The target is ketosteroid isomerase from Xanthomonadaceae.

Target sequence: MPADPKSVLTAANAAVSRGDHAAFLAHCTDDVVWHFIGDRTIRGKADIQRYMDEIYVRPPEVVVDRLIADTDHVVAIGRITITDADGQATTSDYSDAWRLRDGKLAELHAFVVARDD

Starting binder: SSDDEERDRRNRRKLERLLEELEEVIRDFERFMRRHRLRGDRERKARRLYREMLRSRRSARRMLAEGFNPFKFLLYMLLAHRIERVIRAVRRFM

Predicted complex (target, then binder):
């Protein structure tokens, strides 16, 4: 059975929530690309791992409010709480649009907006 | 890339400006607290705001002292947002 895009993303996000960045990247293509809309693009597993290691000093709390998928795309809409090295937590609303290739996460368009609460 | 470097320099300058403003607001708040003997719920809110300002100042000082790391761009953005928010909240409180 081919991997369902919702299931692939759910497993990948669970890995991030446990702090297992290598397991997350195992769900990605070798040429995976992250577009942080409004800022920059990060390309390839090595740089994405470096980003994840630098940002997620503690595993983030990821809440998925909605998953929407078609044949080769899945979009997650929700909230993410990132706690920094000083223990300060900031919650953002996000919309993560993923394109899959060969059952793996290939390209992310991420929209992240910090909340005022 | 040079676009990323320019963005990082802009983000650093923004954080520097916010830290300067935060330092000023902290001094103003300390003067405010000396002039007013707050009690009850207002005192508890004042203490919470003060702690948040001091933690944000510590984080900003640390990030600026470390040298800019392009892989931390989201953390810089979140901290800047937090500082802007706490400054607004403290000014409304005073």
């Amino acid at each position: 059975m081919p991997a369902d895009p919702k299931s692939v993303l759910t497993a990948a996000n669970a890995a991030v929530s446990r702090g297992d960045h290598a397991a997350f990247l195992a769900h990605c293509t070798d040429d995976v690309v992250w577009h942080f809309i409004g800022d920059r693009t990060i390309r390839g597993k090595a740089d994405i791992q470096r980003y994840m290691d630098e940002i997620y000093v503690r595993p983030p709390e990821v809440v998925v409010d909605r998953l929407i998928a078609d044949t080769d795309h899945v979009v997650a809409i929700g909230r993410i709480t990132i706690t920094d090295a000083d223990g300060q937590a900031t919650t953002s609303d996000y919309s993560d649009a993923w394109r899959l290739r060969d059952g793996k996460l290939a390209e992310l368009h991420a929209f992240v907006v910090a909340r005022d609460d | 890339s040079s676009d990323d470097e320019e963005r990082d320099r802009r983000n650093r300058r923004k954080l520097e400006r916010l830290l300067e403003e935060l330092e000023e607001v902290i001094r103003d708040f300390e003067r405010f607290m000396r002039r007013h003997r707050l009690r009850g719920d207002r005192e508890r809110k004042a203490r919470r705001l003060y702690r948040e300002m001091l933690r944000s100042r510590r984080s900003a000082r640390r990030m600026l002292a470390e040298g800019f790391n392009p892989f931390k761009f989201l953390l810089y953005m979140l901290l800047a947002h937090r500082i802007e928010r706490v400054i607004r909240a403290v000014r409304r409180f005073m």

All structures and binding effects here are computed predictions, and none has been measured.

## Trial 1

The binder is changed by four mutations: arginine 55 to glutamate, proline 70 to valine, leucine 75 to glycine and arginine 88 to tyrosine. Predicted binding falls far below that of the starting design. In helix 3, Gly75 has no side chain to cover the target's Ile55, and Tyr88 loses the salt bridge to the target's Asp116. Glu55 and Val70 keep their predecessors' contacts, so the helix 3 losses are the likelier cause.

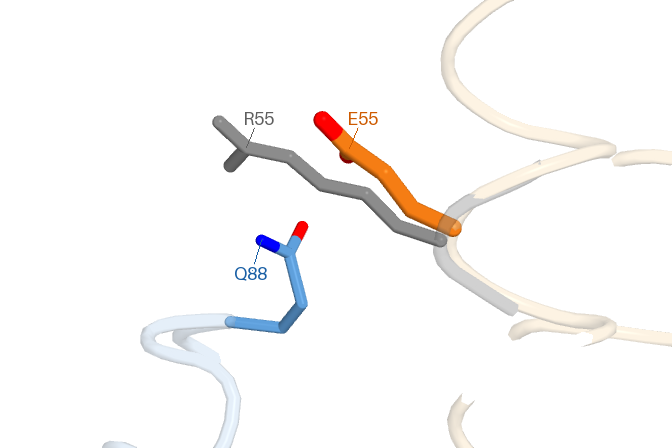
Arginine 55 to glutamate beside the target's Gln88, with the old side chain gray, the new one orange and the target blue. Throughout, dashed lines are the polar contacts of just the one model drawn; a bond that most other predictions lack is treated as absent in the text.

## Trial 2

With arginine 7 to asparagine, arginine 58 to histidine, histidine 81 to tyrosine and arginine 85 to glutamate in place, the binder is predicted to underperform the starting design by a wide margin. Asn7 stops packing against the target's Asp39, His58 loses the salt bridge to its Asp86, and Glu85 brings a negative charge close to its Asp116. Tyr81 adds contacts, but these apparently cannot offset stripping positive charge from an acidic interface.

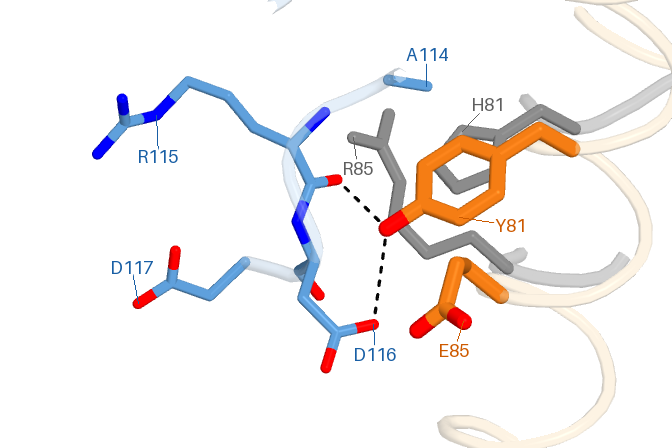
Histidine 81 to tyrosine and arginine 85 to glutamate, with target residues Ala114 to Asp117.

## Trial 3

Following aspartate 4 to valine, arginine 58 to methionine, phenylalanine 73 to leucine and arginine 82 to lysine, the target is expected to be bound far more weakly. No reliable binding arrangement emerges. The binder's Phe73, in helix 3, originally lies against the target's Phe36, Asp39, Arg40, Ile42 and Tyr51. Leucine may fill that site poorly, though the mutations cannot be separated.

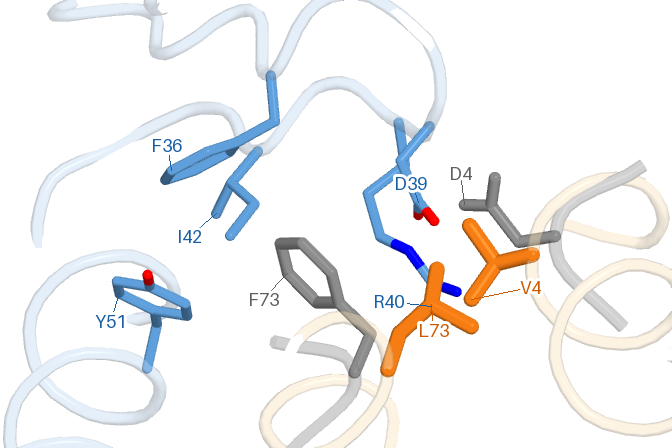
Phenylalanine 73 to leucine and aspartate 4 to valine, overlaid on the earlier pose near the target's Phe36, Arg40 and Tyr51.

## Trial 4

The binder now takes arginine 7 to tyrosine, arginine 55 to phenylalanine, lysine 72 to arginine and phenylalanine 73 to valine. The predicted result is a severe impairment, again with no dependable pose. Arg72 keeps the positive charge that lay beside the target's Glu54, whereas valine is far smaller than the ring it replaces, making position 73 a stronger suspect.

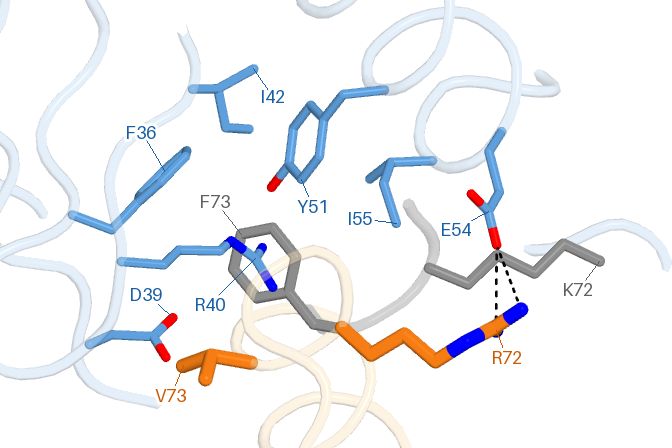
Phenylalanine 73 to valine and lysine 72 to arginine, near the target's Phe36, Tyr51 and Glu54.

## Trial 5

With arginine 7 to tyrosine, arginine 55 to glutamine, asparagine 69 to threonine and phenylalanine 73 to histidine, the binder is predicted to do far worse. Its placement is too uncertain to read new contacts. The original loop residue Asn69 hydrogen bonds to the target's Glu54, which may matter, and histidine's smaller, polar ring is probably a poor substitute for Phe73.

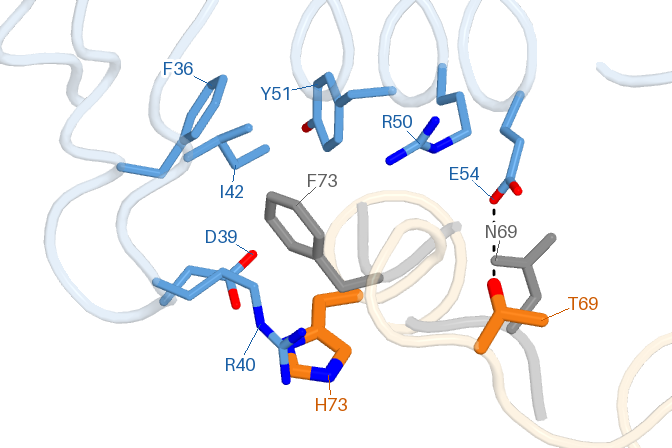
Phenylalanine 73 to histidine and asparagine 69 to threonine, near the target's Phe36, Tyr51 and Glu54.

## Trial 6

Following phenylalanine 68 to isoleucine and methionine 77 to lysine, the target is expected to be bound better than by the starting design. Loop position 68 makes no lasting contact before or after. In helix 3, Met77 only grazes the target's Asp39, while Lys77 forms a salt bridge with it. That charge pairing plausibly explains the gain, although it is not tested alone. Both mutations carry forward in the best design so far.

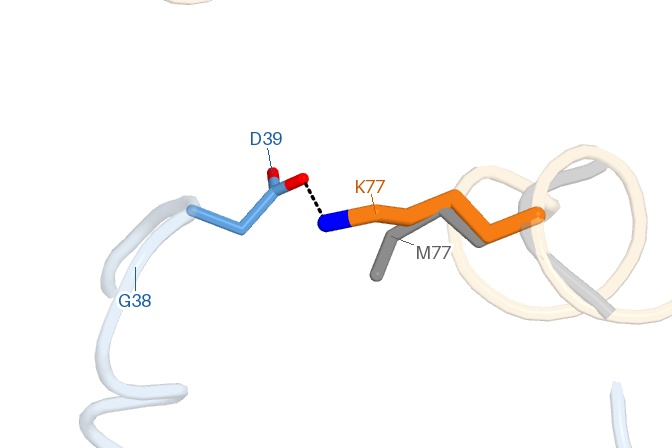
Methionine 77 to lysine, beside the target's Gly38 and Asp39.

## Trial 7

The binder is changed by arginine 58 to lysine and phenylalanine 73 to lysine. Predicted binding drops steeply from the best design so far, and no convincing pose remains. Lys58 preserves the charge facing the target's Asp86. Lys73 would put a charge against the target's aromatic Phe36 and Tyr51 and its positive Arg40, which seems the more damaging change.

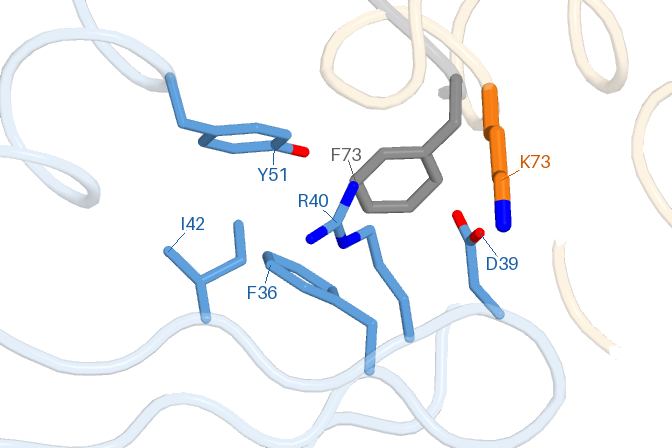
Phenylalanine 73 to lysine, among the target's Phe36, Asp39, Arg40, Ile42 and Tyr51.

## Trial 8

With serine 59 to glycine and leucine 75 to proline in place, the binder is predicted to underperform the best design so far. Gly59, in helix 2, lacks the hydroxyl that hydrogen bonds to the target's Asp86. Pro75 still meets the target's Ile55, but the binder's Leu74 no longer does. Glycine and proline both tend to destabilize helices, which may add to the cost.

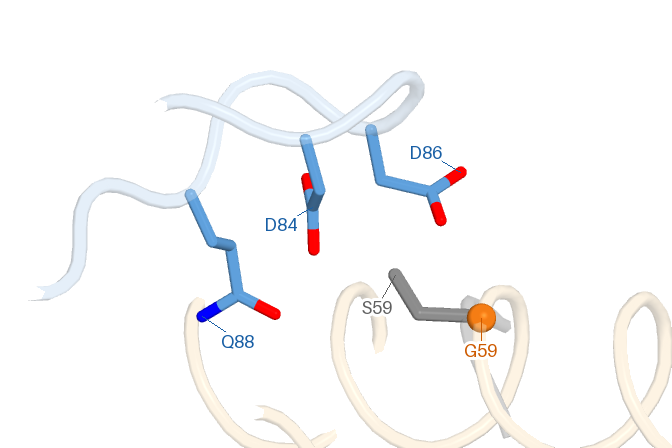
Serine 59 to glycine, near the target's Asp84, Asp86 and Gln88.

## Trial 9

Following leucine 74 to isoleucine and leucine 79 to glutamine, the target is expected to be bound about as well as by the best design so far. Position 74 trades the target's Ile55 for its Tyr51, and Gln79 hydrogen bonds to its Gln88, where leucine made no regular contact. Gains and losses seem to balance, and neither mutation is kept.

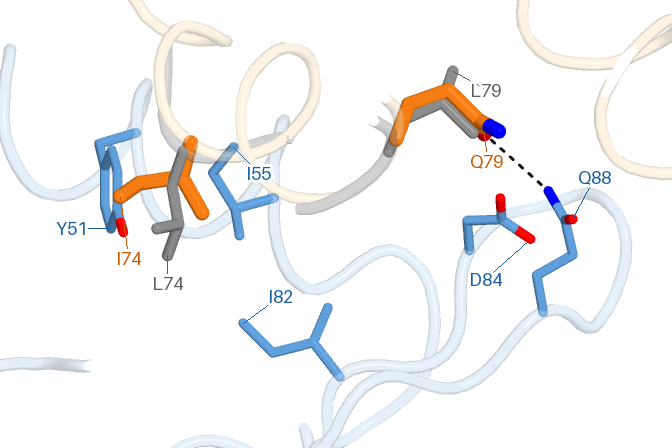
Leucine 74 to isoleucine and leucine 79 to glutamine, with the target's Tyr51, Ile55 and Gln88.

## Trial 10

The mutations are arginine 55 to glutamine, phenylalanine 73 to tyrosine, leucine 74 to phenylalanine and leucine 75 to glutamate. A large loss of binding is predicted. Tyr73 hydrogen bonds to the target's Asp39 but leaves its Phe36 and Tyr51. Glu75 swaps packing on the target's Ile55 for likely repulsion from its Asp84. Phe74 spreads over more of the target without rescuing the design.

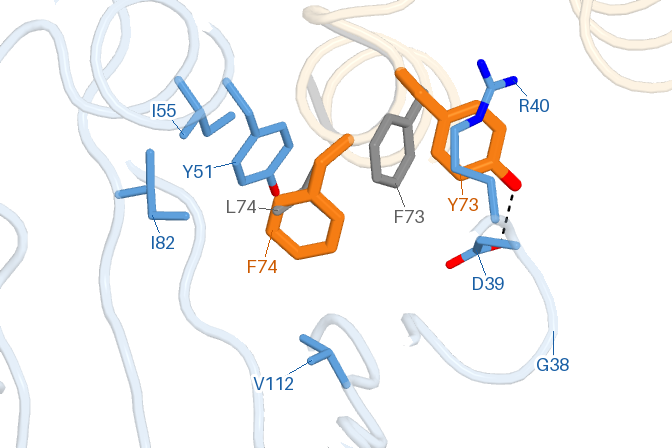
Phenylalanine 73 to tyrosine and leucine 74 to phenylalanine, with the target's Asp39, Tyr51 and Ile55.

## Trial 11

With aspartate 8 to glycine and leucine 74 to phenylalanine in place, the binder is predicted to trail the best design so far badly. Gly8, in helix 1, loses the salt bridge to the target's Arg40, although the binder's Asp4 takes it up. Phe74 again reaches beyond the target's Ile55 to its Tyr51, Ile82 and Val112. The contacts do not explain so large a drop. The ring may be too bulky, or glycine may loosen the helix.

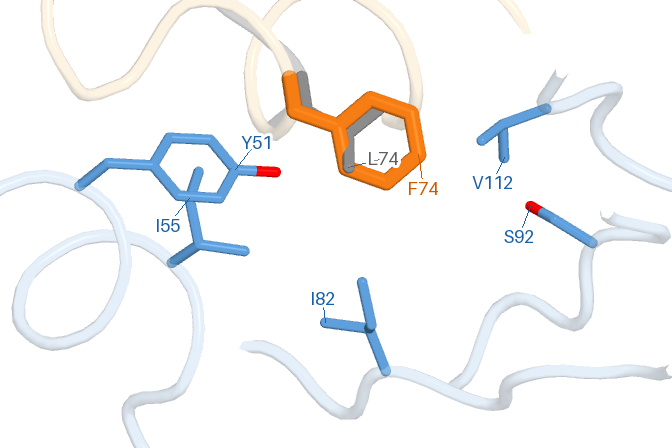
Leucine 74 to phenylalanine, among the target's Tyr51, Ile55, Ile82, Ser92 and Val112.

## Trial 12

Following phenylalanine 73 to methionine and arginine 82 to asparagine, the target is expected to be bound worse than by the best design so far. Met73 retains only the contact with the target's Arg40, and the binder's Lys77 loses its salt bridge. Asn82 shifts from the target's Gln88 to a hydrogen bond with its Thr90. A flexible chain apparently cannot cover the surface that the phenyl ring does.

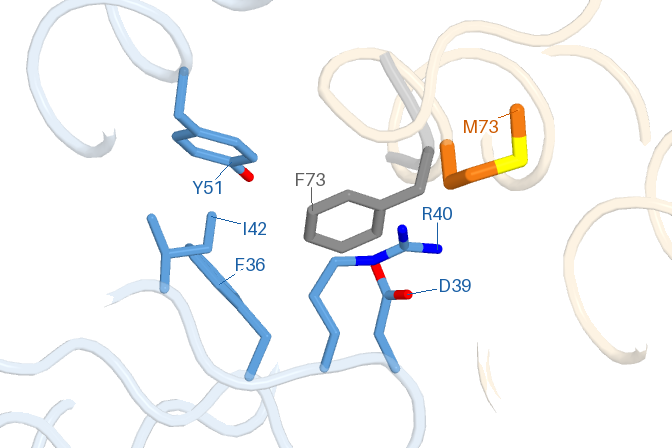
Phenylalanine 73 to methionine, near the target's Phe36, Arg40 and Tyr51.

## Trial 13

The binder is changed by arginine 62 to alanine, phenylalanine 73 to isoleucine, leucine 75 to alanine and arginine 88 to asparagine. Predicted binding is heavily impaired. Salt bridges to the target's Asp86 and Asp116 disappear, Ile73 misses its Phe36 and Tyr51, and Ala75 hardly reaches its Ile55. Each mutation removes a contact, so the damage may well be shared.

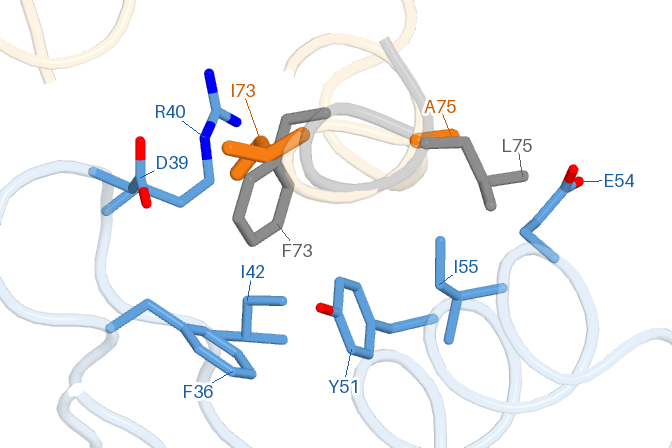
Phenylalanine 73 to isoleucine and leucine 75 to alanine, with the target's Phe36, Tyr51 and Ile55.

## Trial 14

With arginine 7 to tyrosine, arginine 55 to glutamine, arginine 58 to lysine and arginine 88 to leucine, the binder is predicted to underperform the best design so far. Tyr7 still packs and hydrogen bonds at the target's Asp39, and Gln55 stays against its Gln88. However, salt bridges to the target's Asp39, Asp86 and Asp116 are lost from positions 7, 58 and 88, and their combined loss probably hurts.

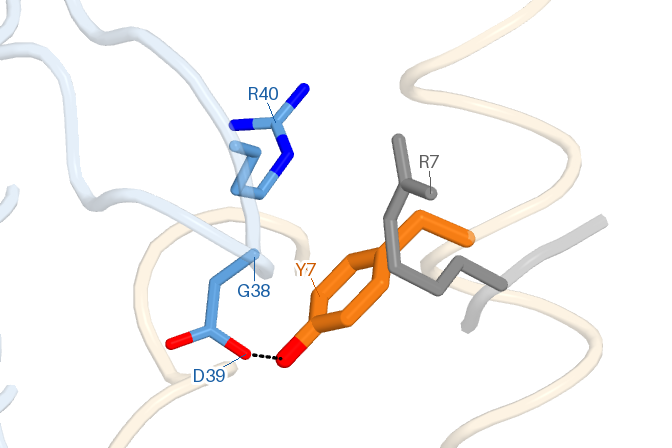
Arginine 7 to tyrosine, beside the target's Gly38, Asp39 and Arg40.

## Trial 15

Following asparagine 11 to tyrosine, arginine 55 to glycine, arginine 58 to lysine and leucine 74 to methionine, the target is expected to be bound better than by the best design so far. Tyr11, in helix 1, packs against and hydrogen bonds to the target's Asp39, which asparagine scarcely reached. Met74 keeps the target's Ile55 and adds its Phe36, perhaps because an unbranched chain adapts well here.

Gly55 nearly lets go of the target's Gln88, and Lys58 rests on its Asp86 without a salt bridge, so those arginine contacts appear dispensable in this combination. No single mutation can be credited, and all four carry forward.

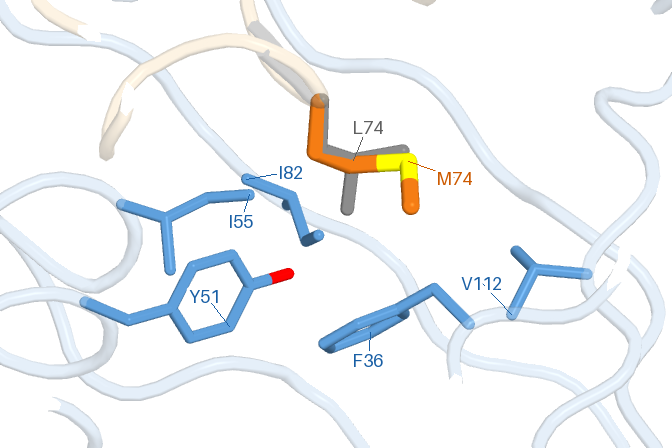
Leucine 74 to methionine, among the target's Phe36, Tyr51, Ile55, Ile82 and Val112.

## Trial 16

The binder is changed by phenylalanine 71 to histidine and leucine 78 to phenylalanine. Predicted binding is weaker than for the best design so far. In the loop, His71 stays against the target's Arg50, Tyr51 and Glu54 but loses its Asp47. Phe78 keeps the target's Ile82 and Thr90 and adds its Ala114, yet that wider reach brings no overall benefit.

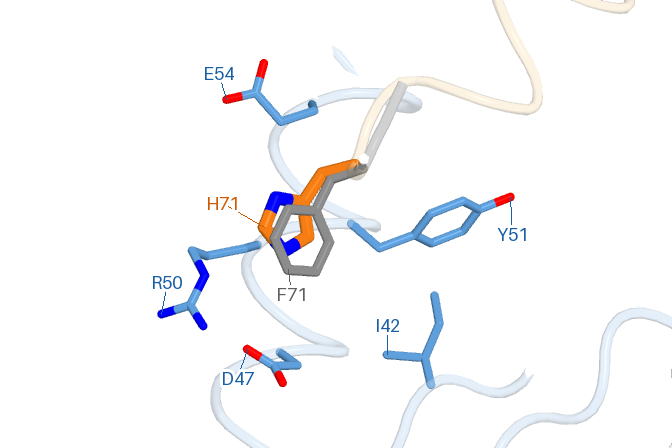
Phenylalanine 71 to histidine, near the target's Asp47, Arg50, Tyr51 and Glu54.

## Trial 17

With serine 56 to asparagine and phenylalanine 71 to histidine in place, the binder is predicted to roughly match the best design so far, and neither mutation is kept. Asn56, like serine, only brushes the target's Gln88, and His71 makes the same contacts as in trial 16. Histidine therefore seems tolerated, which points to Phe78, possibly through its bulk, as the problem in that trial.

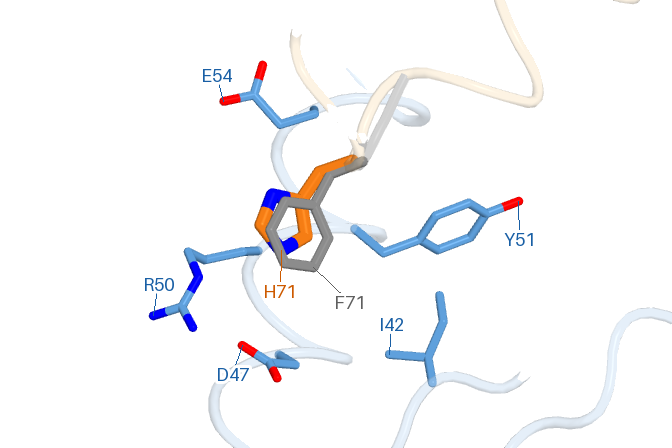
Phenylalanine 71 to histidine, with the target's Ile42, Asp47, Arg50, Tyr51 and Glu54.

## The final design

The best design overall comes from trial 15. It differs from the start by Tyr11, Gly55, Lys58, Ile68, Met74 and Lys77, and is predicted to bind better, with a confidently modelled interface.

Final sequence: SSDDEERDRRYRRKLERLLEELEEVIRDFERFMRRHRLRGDRERKARRLYREMLGSRKSARRMLAEGINPFKFMLYKLLAHRIERVIRAVRRFM

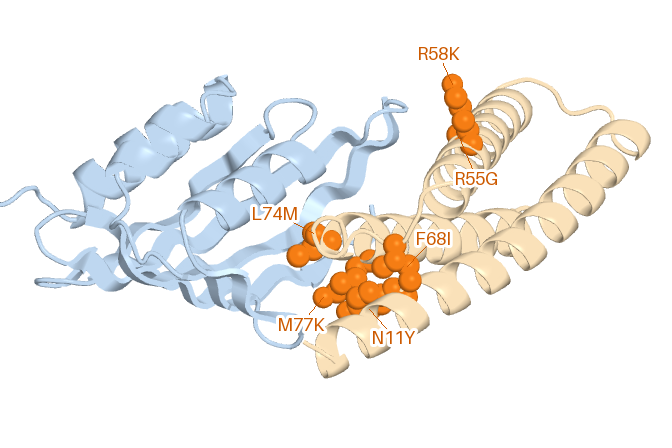
The final complex, with the target pale blue, the binder pale orange and the mutated side chains as orange spheres.

The predictions favor a hydrophobic center built on the binder's Phe73, against the target's Phe36 and Tyr51. Every replacement fares worse, though always alongside other mutations. Around it, they favor medium-sized nonpolar side chains: Met74 and Leu75 on the target's Ile55, and Leu78 on its Ile82 and Thr90. Binder position 71 appears to accept phenylalanine or histidine.

The target's acidic rim favors positive charges and hydrogen bond donors. The binder's Arg7, Tyr11 and Lys77 serve the target's Asp39, while Ser59 and Arg62 meet its Asp86. Binder residues Asn69 and Lys72 engage the target's Glu54, and His81, Arg85 and Arg88 engage its Asp116. The target's Arg40 takes an acidic partner, the binder's Asp8.

The predictions argue against acidic residues at binder positions 75 and 85, glycine, alanine or proline at 75, phenylalanine at 74 or 78, and removing several salt bridges at once.